The target was a cupin fold metalloprotein of the WbuC family, from Bacteroidales.

Target sequence: MFSVFKGVDTKFAGREVVIDEALLDRVQKLAHESPRLRMNYDLRNTEEDQSQRMLNVMLPGTRTAIHKHNMSSETIMLLRGKMDTVLYNDDGSEKERIHMGGDSGVIGVNIPTGQWHTFEVYELAIIFMAQDGPWSPLSKENMLKASY

Starting minibinder: MTREEYIEEMIKIAEEFFEAGPEEYEELIYELLELMEELIDLEEKNGKKKENFEELARIYDSFDYNFDEVPFGDEKKLKKVMRFVKKELKELR

This is the structural model for those sequences.
Amino acid sequence: MFSVFKGVDTKFAGREVVIDEALLDRVQKLAHESPRLRMNYDLRNTEEDQSQRMLNVMLPGTRTAIHKHNMSSETIMLLRGKMDTVLYNDDGSEKERIHMGGDSGVIGVNIPTGQWHTFEVYELAIIFMAQDGPWSPLSKENMLKASY
Amino acid sequence: MTREEYIEEMIKIAEEFFEAGPEEYEELIYELLELMEELIDLEEKNGKKKENFEELARIYDSFDYNFDEVPFGDEKKLKKVMRFVKKELKELR
Repeated sequence: MFSVFKGVDTKFAGREVVIDEALLDRVQKLAHESPRLRMNYDLRNTEEDQSQRMLNVMLPGTRTAIHKHNMSSETIMLLRGKMDTVLYNDDGSEKERIHMGGDSGVIGVNIPTGQWHTFEVYELAIIFMAQDGPWSPLSKENMLKASY
Repeated sequence: MTREEYIEEMIKIAEEFFEAGPEEYEELIYELLELMEELIDLEEKNGKKKENFEELARIYDSFDYNFDEVPFGDEKKLKKVMRFVKKELKELR
């Protein structure tokens, strides 16, 4: 999903330090208005930050390819909803399925560099996501198999 | 259109992006996605083996993922993504 910059660009917002229910409600509303059923809210101070940090809202039905990051690890924390983080082996077989939210007791996952993964959303989910290092694009080699 | 014609049109759109203004970015991105989808669908309908269109489908997935993470106001990242996908499309020629 492409993020349209309406209220989600925090690069020059100064001291926006509170992540509260009102902020989550606002980003959730923007996701419902998005044709891709997703929305992120950039928490970086500038484009030059040496990490990626964002809130990400995903509705059921969002498409997420099985991917990996070559140079970064990723931590996600589930703030609302229900979803699975699904890890895959190099051969495309499922390695582990981590149920998150609801009665699971799981509130976050830490995904190491090079780990194939995707997310499956069952109820509108809001996550906090952090990746180390500056942003760089993924290539076709960072996709385990075509999802299209 | 033929496979080669589709790929040339995709590259043309990617090149147009670098001469476009911010108001045109979203349209060009979606047009490129749609051309990739059309070619993949066409090859599948024509009975091509999955191996024949798998590389394009993975290019599609990475392109889609990268733009999903980049705000349309971040021109630097958008151009980096577009430069990257153009390179991958040229390798398909």

Every structure and every effect on binding described here was computed, not measured in an experiment.

The first variant, S62→A in the binder's third helix, showed better predicted binding. Alanine rested against target S139 and M143 just as serine had, which suggests that this spot had no use for a hydroxyl. It became the running best.

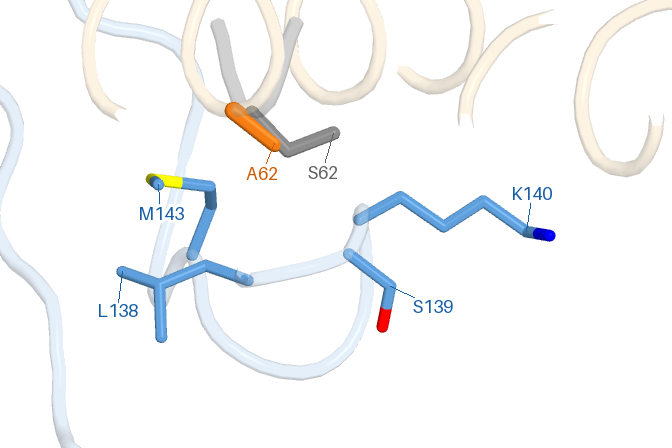
S62→A beside target S139 and M143, with the old side chain gray, the new one orange and target residues blue. Dashes in these pictures mark polar contacts in a single prediction; the text goes by what most predictions agree on, which may be fewer bonds.

With F72→V/K77→R, the binder was expected to bind more tightly. In the loop after helix 3, phenylalanine had lacked a steady partner, whereas valine touched target N40 and hydrogen-bonded to it through its backbone. In helix 4, arginine kept lysine's contacts with target Q52 and W135 and added hydrogen bonds to the backbone of target Q50 and S51. Either mutation could have been responsible, and both were carried forward.

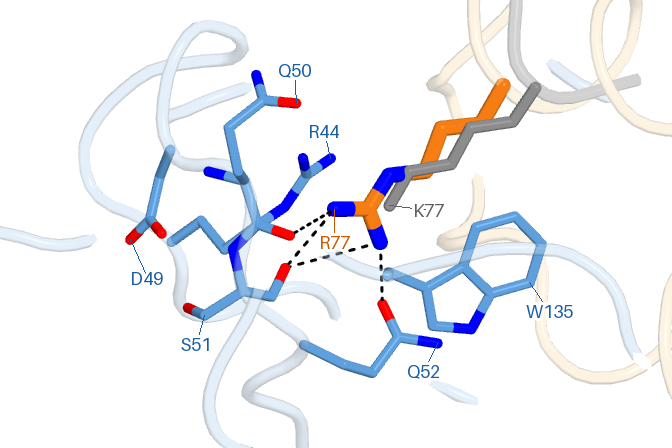
K77→R among target Q50, S51, Q52 and W135.

The modelled outcome of D64→E/F67→V was essentially no change. In helix 3, the longer glutamate kept the salt bridge to target R36 and also reached target R63, while valine gave up phenylalanine's contact with target F2. A gain may have offset a loss, and the pair was not kept.

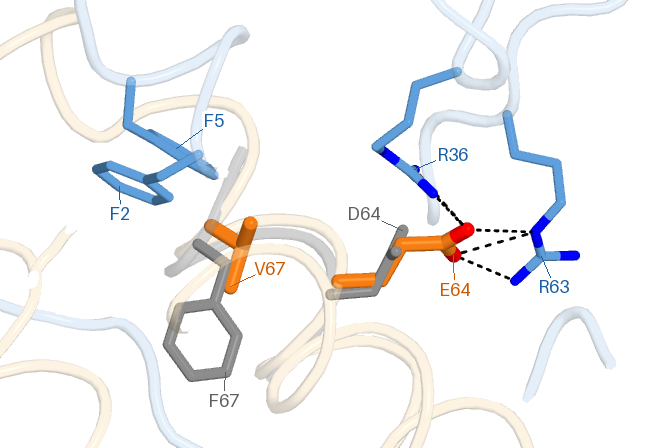
D64→E/F67→V with target F2, R36 and R63.

Predicted affinity following R58→D, also in helix 3, turned out about the same. Aspartate still touched target K140 and M143, trading arginine's hydrogen bond to the K140 backbone and contact with target A146 for a salt bridge to target K145. This lysine-rich patch apparently tolerated either charge. Arginine stayed.

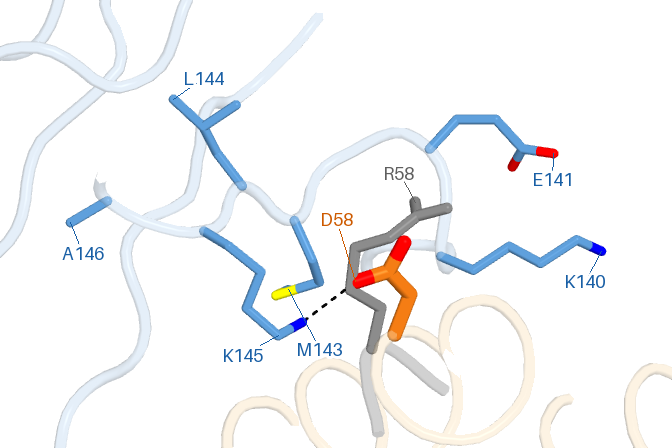
R58→D with target K140, M143, K145 and A146.

Next to the running best, the E26→F variant was predicted to bind about equally well. This helix 2 glutamate had only grazed target M1 and F2, and phenylalanine leaned on target R36 instead. The new contact brought no clear benefit, and the mutation was dropped.

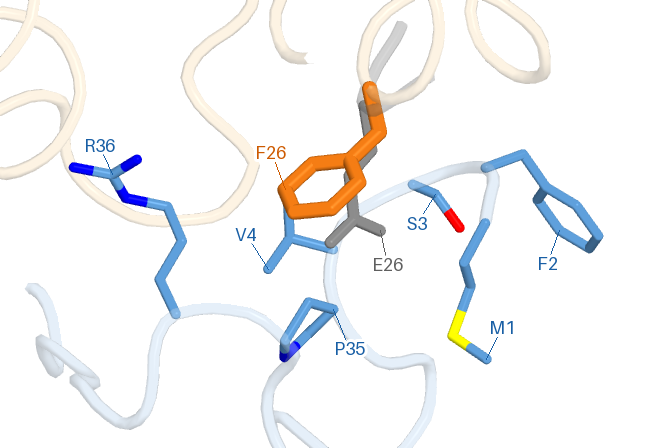
E26→F near target M1, F2 and R36.

For the binder, E23→A/L78→F made no real difference to computed binding. Position 23, in helix 2, had no steady contact before or after. In helix 4, phenylalanine kept leucine's contact with target V4 and extended to target F2, so there seemed to be room for a ring but little reward. Neither mutation was retained.

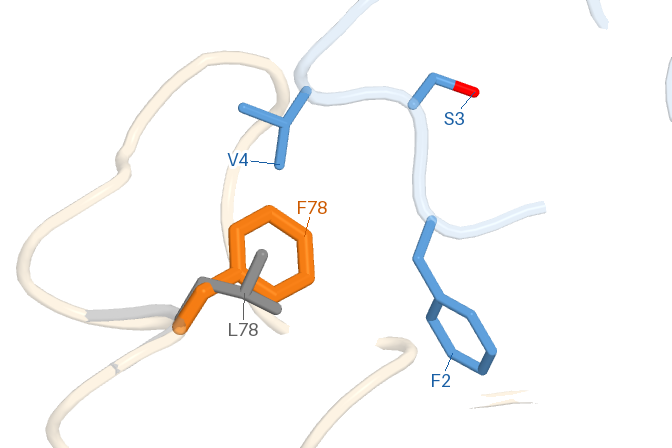
L78→F beside target F2, S3 and V4.

The E26→D/D74→T/L78→F variant showed far poorer predicted binding and was discarded. The binder adopted a different pose, with all the mutated residues against target W135, and loop position 74 lost its salt bridge to target R44. Because L78→F had been tolerated before, suspicion fell on the other mutations or on the combination.

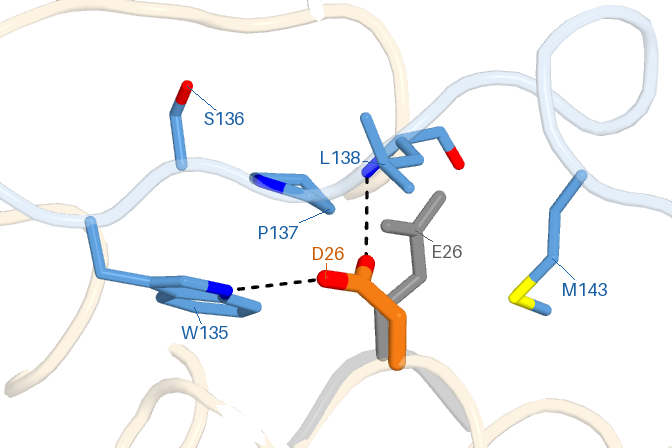
E26→D with target W135, P137, L138 and M143, the old binder laid onto the new pose.

With E37→R, the binder was expected to bind about as tightly as the running best. From helix 2, arginine still lay against the target's terminal Y148, although a backbone hydrogen bond to it disappeared. Charge seemed to matter little here, and glutamate remained.

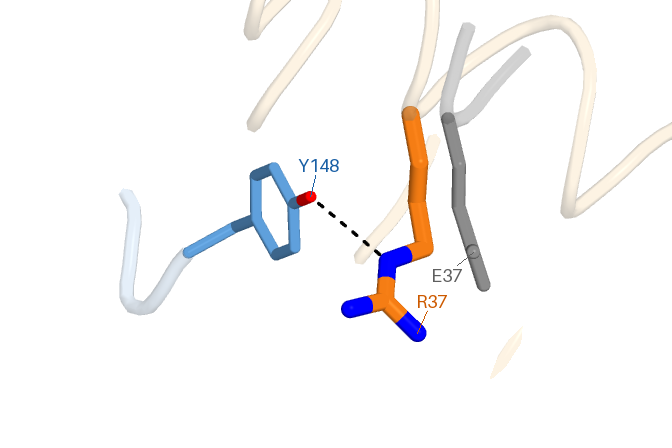
E37→R beside target Y148.

The predicted outcome of D61→L/D64→E/E69→N, all in helix 3, was an improvement. Leucine gave up aspartate's hydrogen bonds to target S147 but covered more surface, adding target A146 and Y148 to A65 and M143. A largely nonpolar patch like this plausibly suits leucine better than a charge. Binder E64 kept the salt bridge to target R36 and gained a hydrogen bond to target Y148. Position 69 lost its backbone hydrogen bond to target Q52 and now only brushed target N40, M54 and N56. No single mutation could take the credit, and together they formed the new running best.

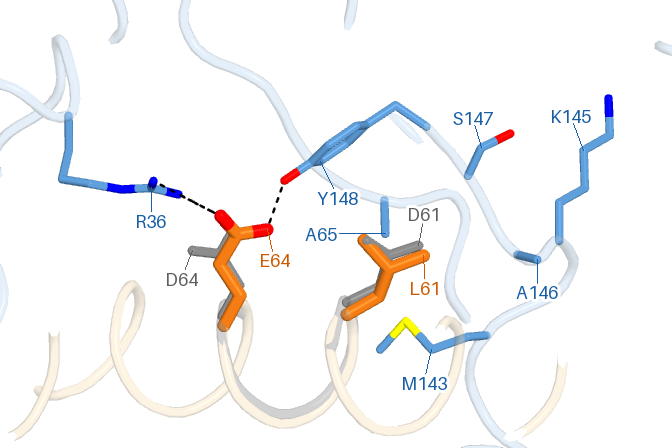
D61→L/D64→E with target R36, A65, M143, A146, S147 and Y148.

Computed affinity following F67→R/F84→W turned out lower. Arginine at 67 exchanged a nonpolar contact with target F2 for a place near target R36, where like charges probably repelled. In helix 4, the bulkier tryptophan still met target P137 and S139 but no longer L138. Either could have hurt, and both phenylalanines stayed.

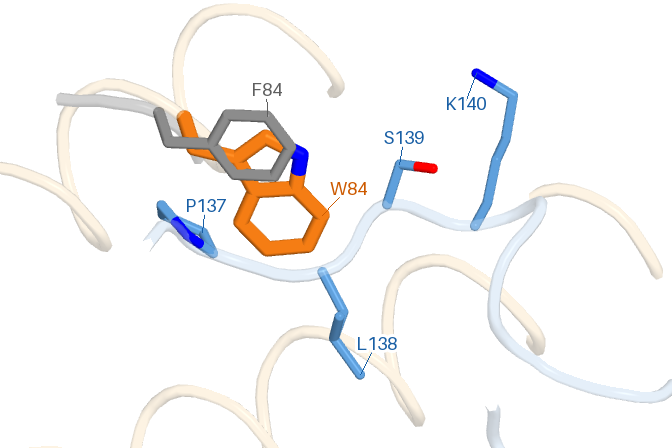
F84→W against target P137, L138 and S139.

Next to the running best, the A57→G/V72→P/R77→Q variant was predicted to bind far worse. Glycine, in helix 3, all but lost alanine's contact with target A146. Proline, which has no backbone NH, touched target T10 and N40 but lacked valine's hydrogen bond to N40. Glutamine remained against target W135 without arginine's hydrogen bond to target Q52. Each mutation removed something, so the blame could not be assigned, and none was kept.

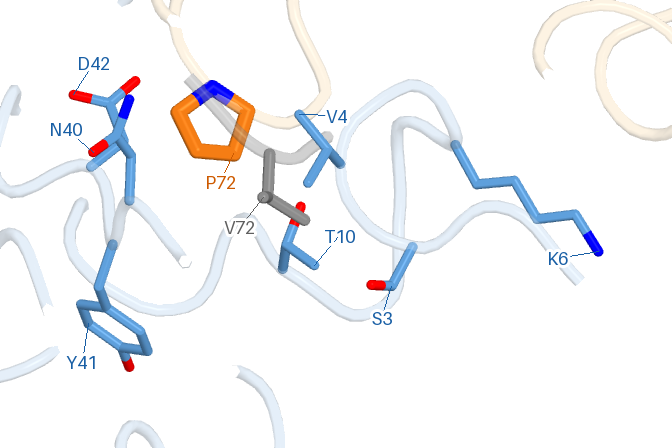
V72→P with target V4, T10, N40 and D42.

For the binder, E26→K/R58→K/R77→N meant weaker modelled binding. The pose shifted, and lysine at 26 found no steady partner. Lysine at 58 retained target K140 and M143 but let go of K145 and A146. Asparagine at 77, like glutamine before it, touched target W135 without bonding to Q52, hinting that this position needed a longer hydrogen-bond donor. The running best stood.

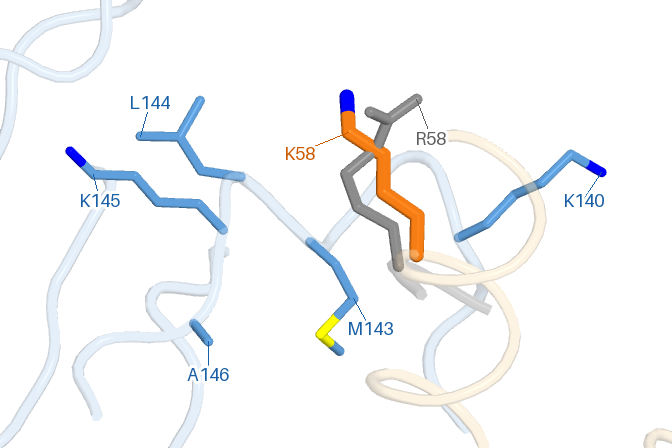
R58→K with target K140, M143, K145 and A146.

The E26→M/D68→Y/D74→M variant showed much poorer predicted binding. In a shifted pose, methionine at 26 reached target F2 and F5. However, tyrosine at 68, late in helix 3, could not reproduce aspartate's salt bridges to target R36 and R38, and methionine at 74 lost the bridge to target R44. Taking acidic partners from these arginines was a likely cost, and the variant was set aside.

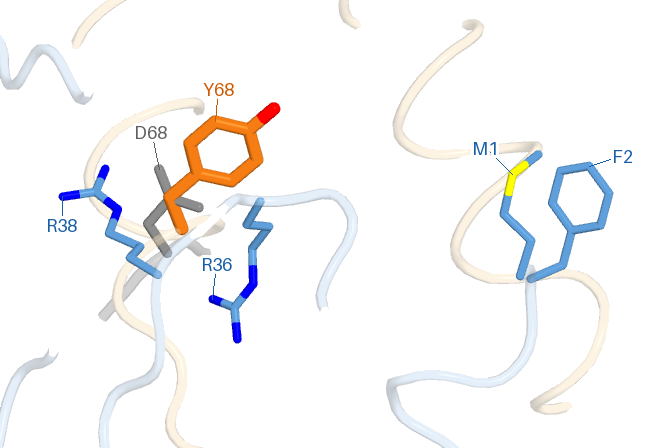
D68→Y with target F2, R36 and R38.

With N69→L, the binder was expected to bind less tightly. Asparagine had only skimmed the target, and leucine actually gained a backbone hydrogen bond to target Q52, so the local contacts did not explain the result. Farther along the helix, binder E54, A57 and L61 all lost touch with target A146, which may have mattered more. Asparagine was retained.

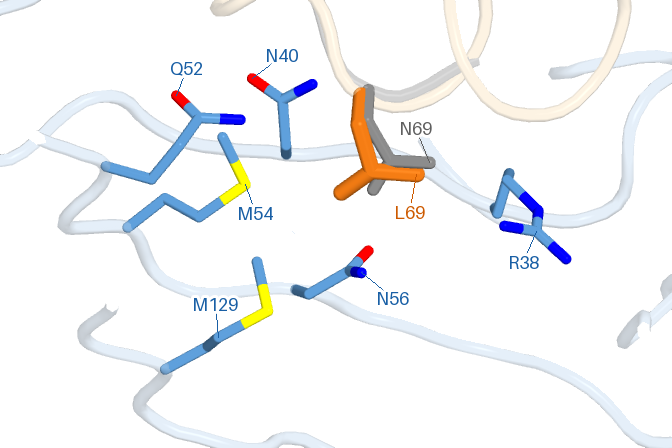
N69→L among target N40, Q52, M54 and N56.

The computed outcome of Y65→W, in helix 3, was no appreciable change. Like tyrosine, tryptophan hydrogen-bonded to target H67 and nestled against target H69, L138 and M143, though it did not touch T64. Either aromatic hydrogen-bond donor appeared to serve, and tyrosine stayed.

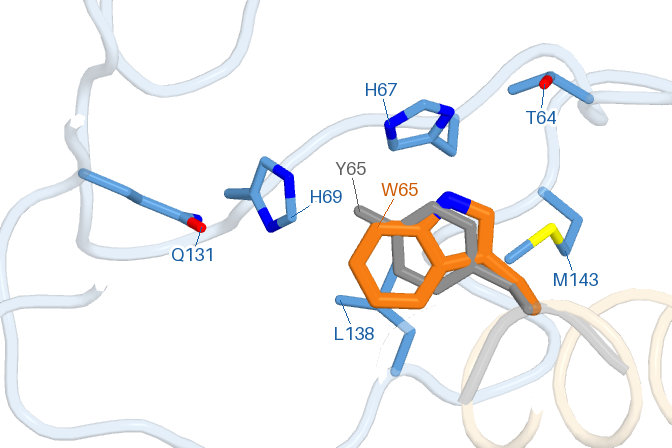
Y65→W among target T64, H67, H69, L138 and M143.

Predicted affinity following D74→E turned out lower. Glutamate kept both the salt bridge to target R44 and the proximity to the like-charged target D42, so nothing local accounted for the drop. Elsewhere, some contacts with target F2 and A146 were lost, perhaps because the longer side chain changed how the binder sat. Aspartate remained.

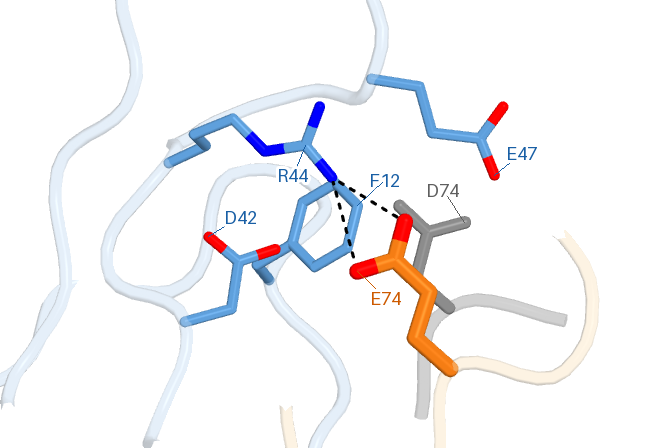
D74→E with target D42, R44 and E47.

Next to the running best, the E64→M/D74→S variant bound far worse in the prediction. Methionine had no steady contact, forfeiting glutamate's salt bridge to target R36 and hydrogen bond to target Y148. Serine lost the bridge to target R44 and merely grazed target E47. The loss of charge pairing was again a plausible cause, though the shares could not be separated. Neither mutation was kept.

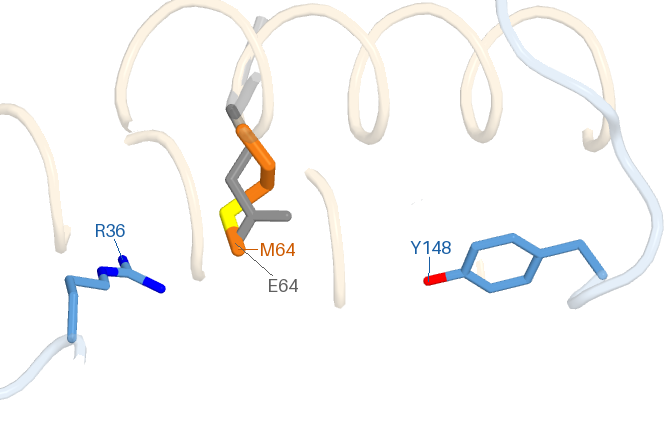
E64→M with target R36 and Y148.

For the binder, N66→Q in helix 3 made expected binding weaker. Glutamine preserved the contact with target P137 and the hydrogen bond to the backbone of target L138, and even rested against L138. Its extra methylene may have nudged the helix, since binder E54 and A57 left target A146 and binder E64 lost its hydrogen bond to target Y148. Asparagine stayed.

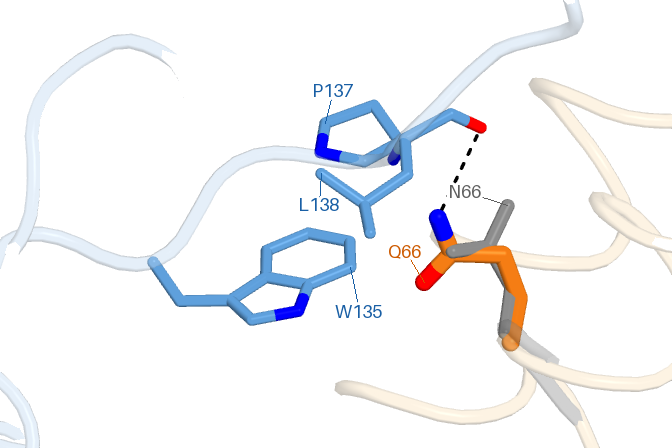
N66→Q beside target W135, P137 and L138.

The best design overall therefore carried D61→L/S62→A/D64→E/E69→N/F72→V/K77→R. It was predicted to bind far better than the starting minibinder, with a confidently modelled interface.

Final sequence: MTREEYIEEMIKIAEEFFEAGPEEYEELIYELLELMEELIDLEEKNGKKKENFEELARIYLAFEYNFDNVPVGDEKRLKKVMRFVKKELKELR

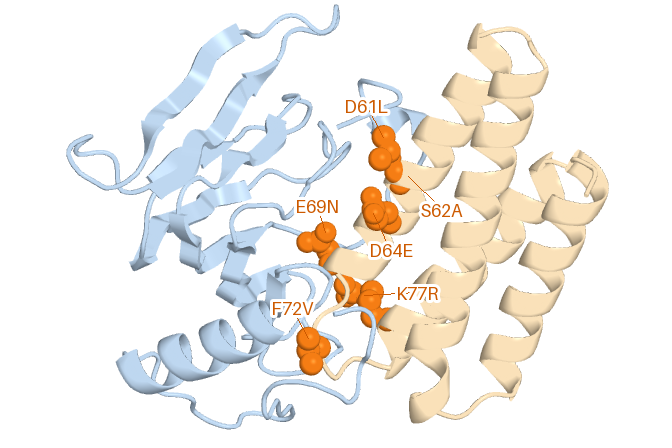
The whole final complex, with the target pale blue, the binder pale orange and the side chains that differ from the start as orange spheres.

So what did this target want from a binder? The predictions favored an interface carried by helix 3, the following loop and helix 4. Around target M143, they favored a small alanine at binder position 62, a nonpolar leucine at 61, and tyrosine or tryptophan at 65, bonding to target H67. Asparagine did better than glutamine at 66 and better than leucine at 69. The best design also had valine at 72, its backbone bonded to target N40, and a long arginine at 77, reaching target Q52 and W135, although positions 61, 72 and 77 were only ever changed alongside others.

The predictions also favored acids facing the target's arginines: binder E64 and D68 at target R36 and R38, and binder D74 at target R44. Every variant that replaced D74 fared worse, even with glutamate. Binder positions 37 and 58, by contrast, tolerated charge reversal. Judging from the combined mutations, the things to avoid were neutralizing the acids at 64, 68 and 74, shortening 77, putting proline at 72, and placing a positive charge at 67, next to target R36.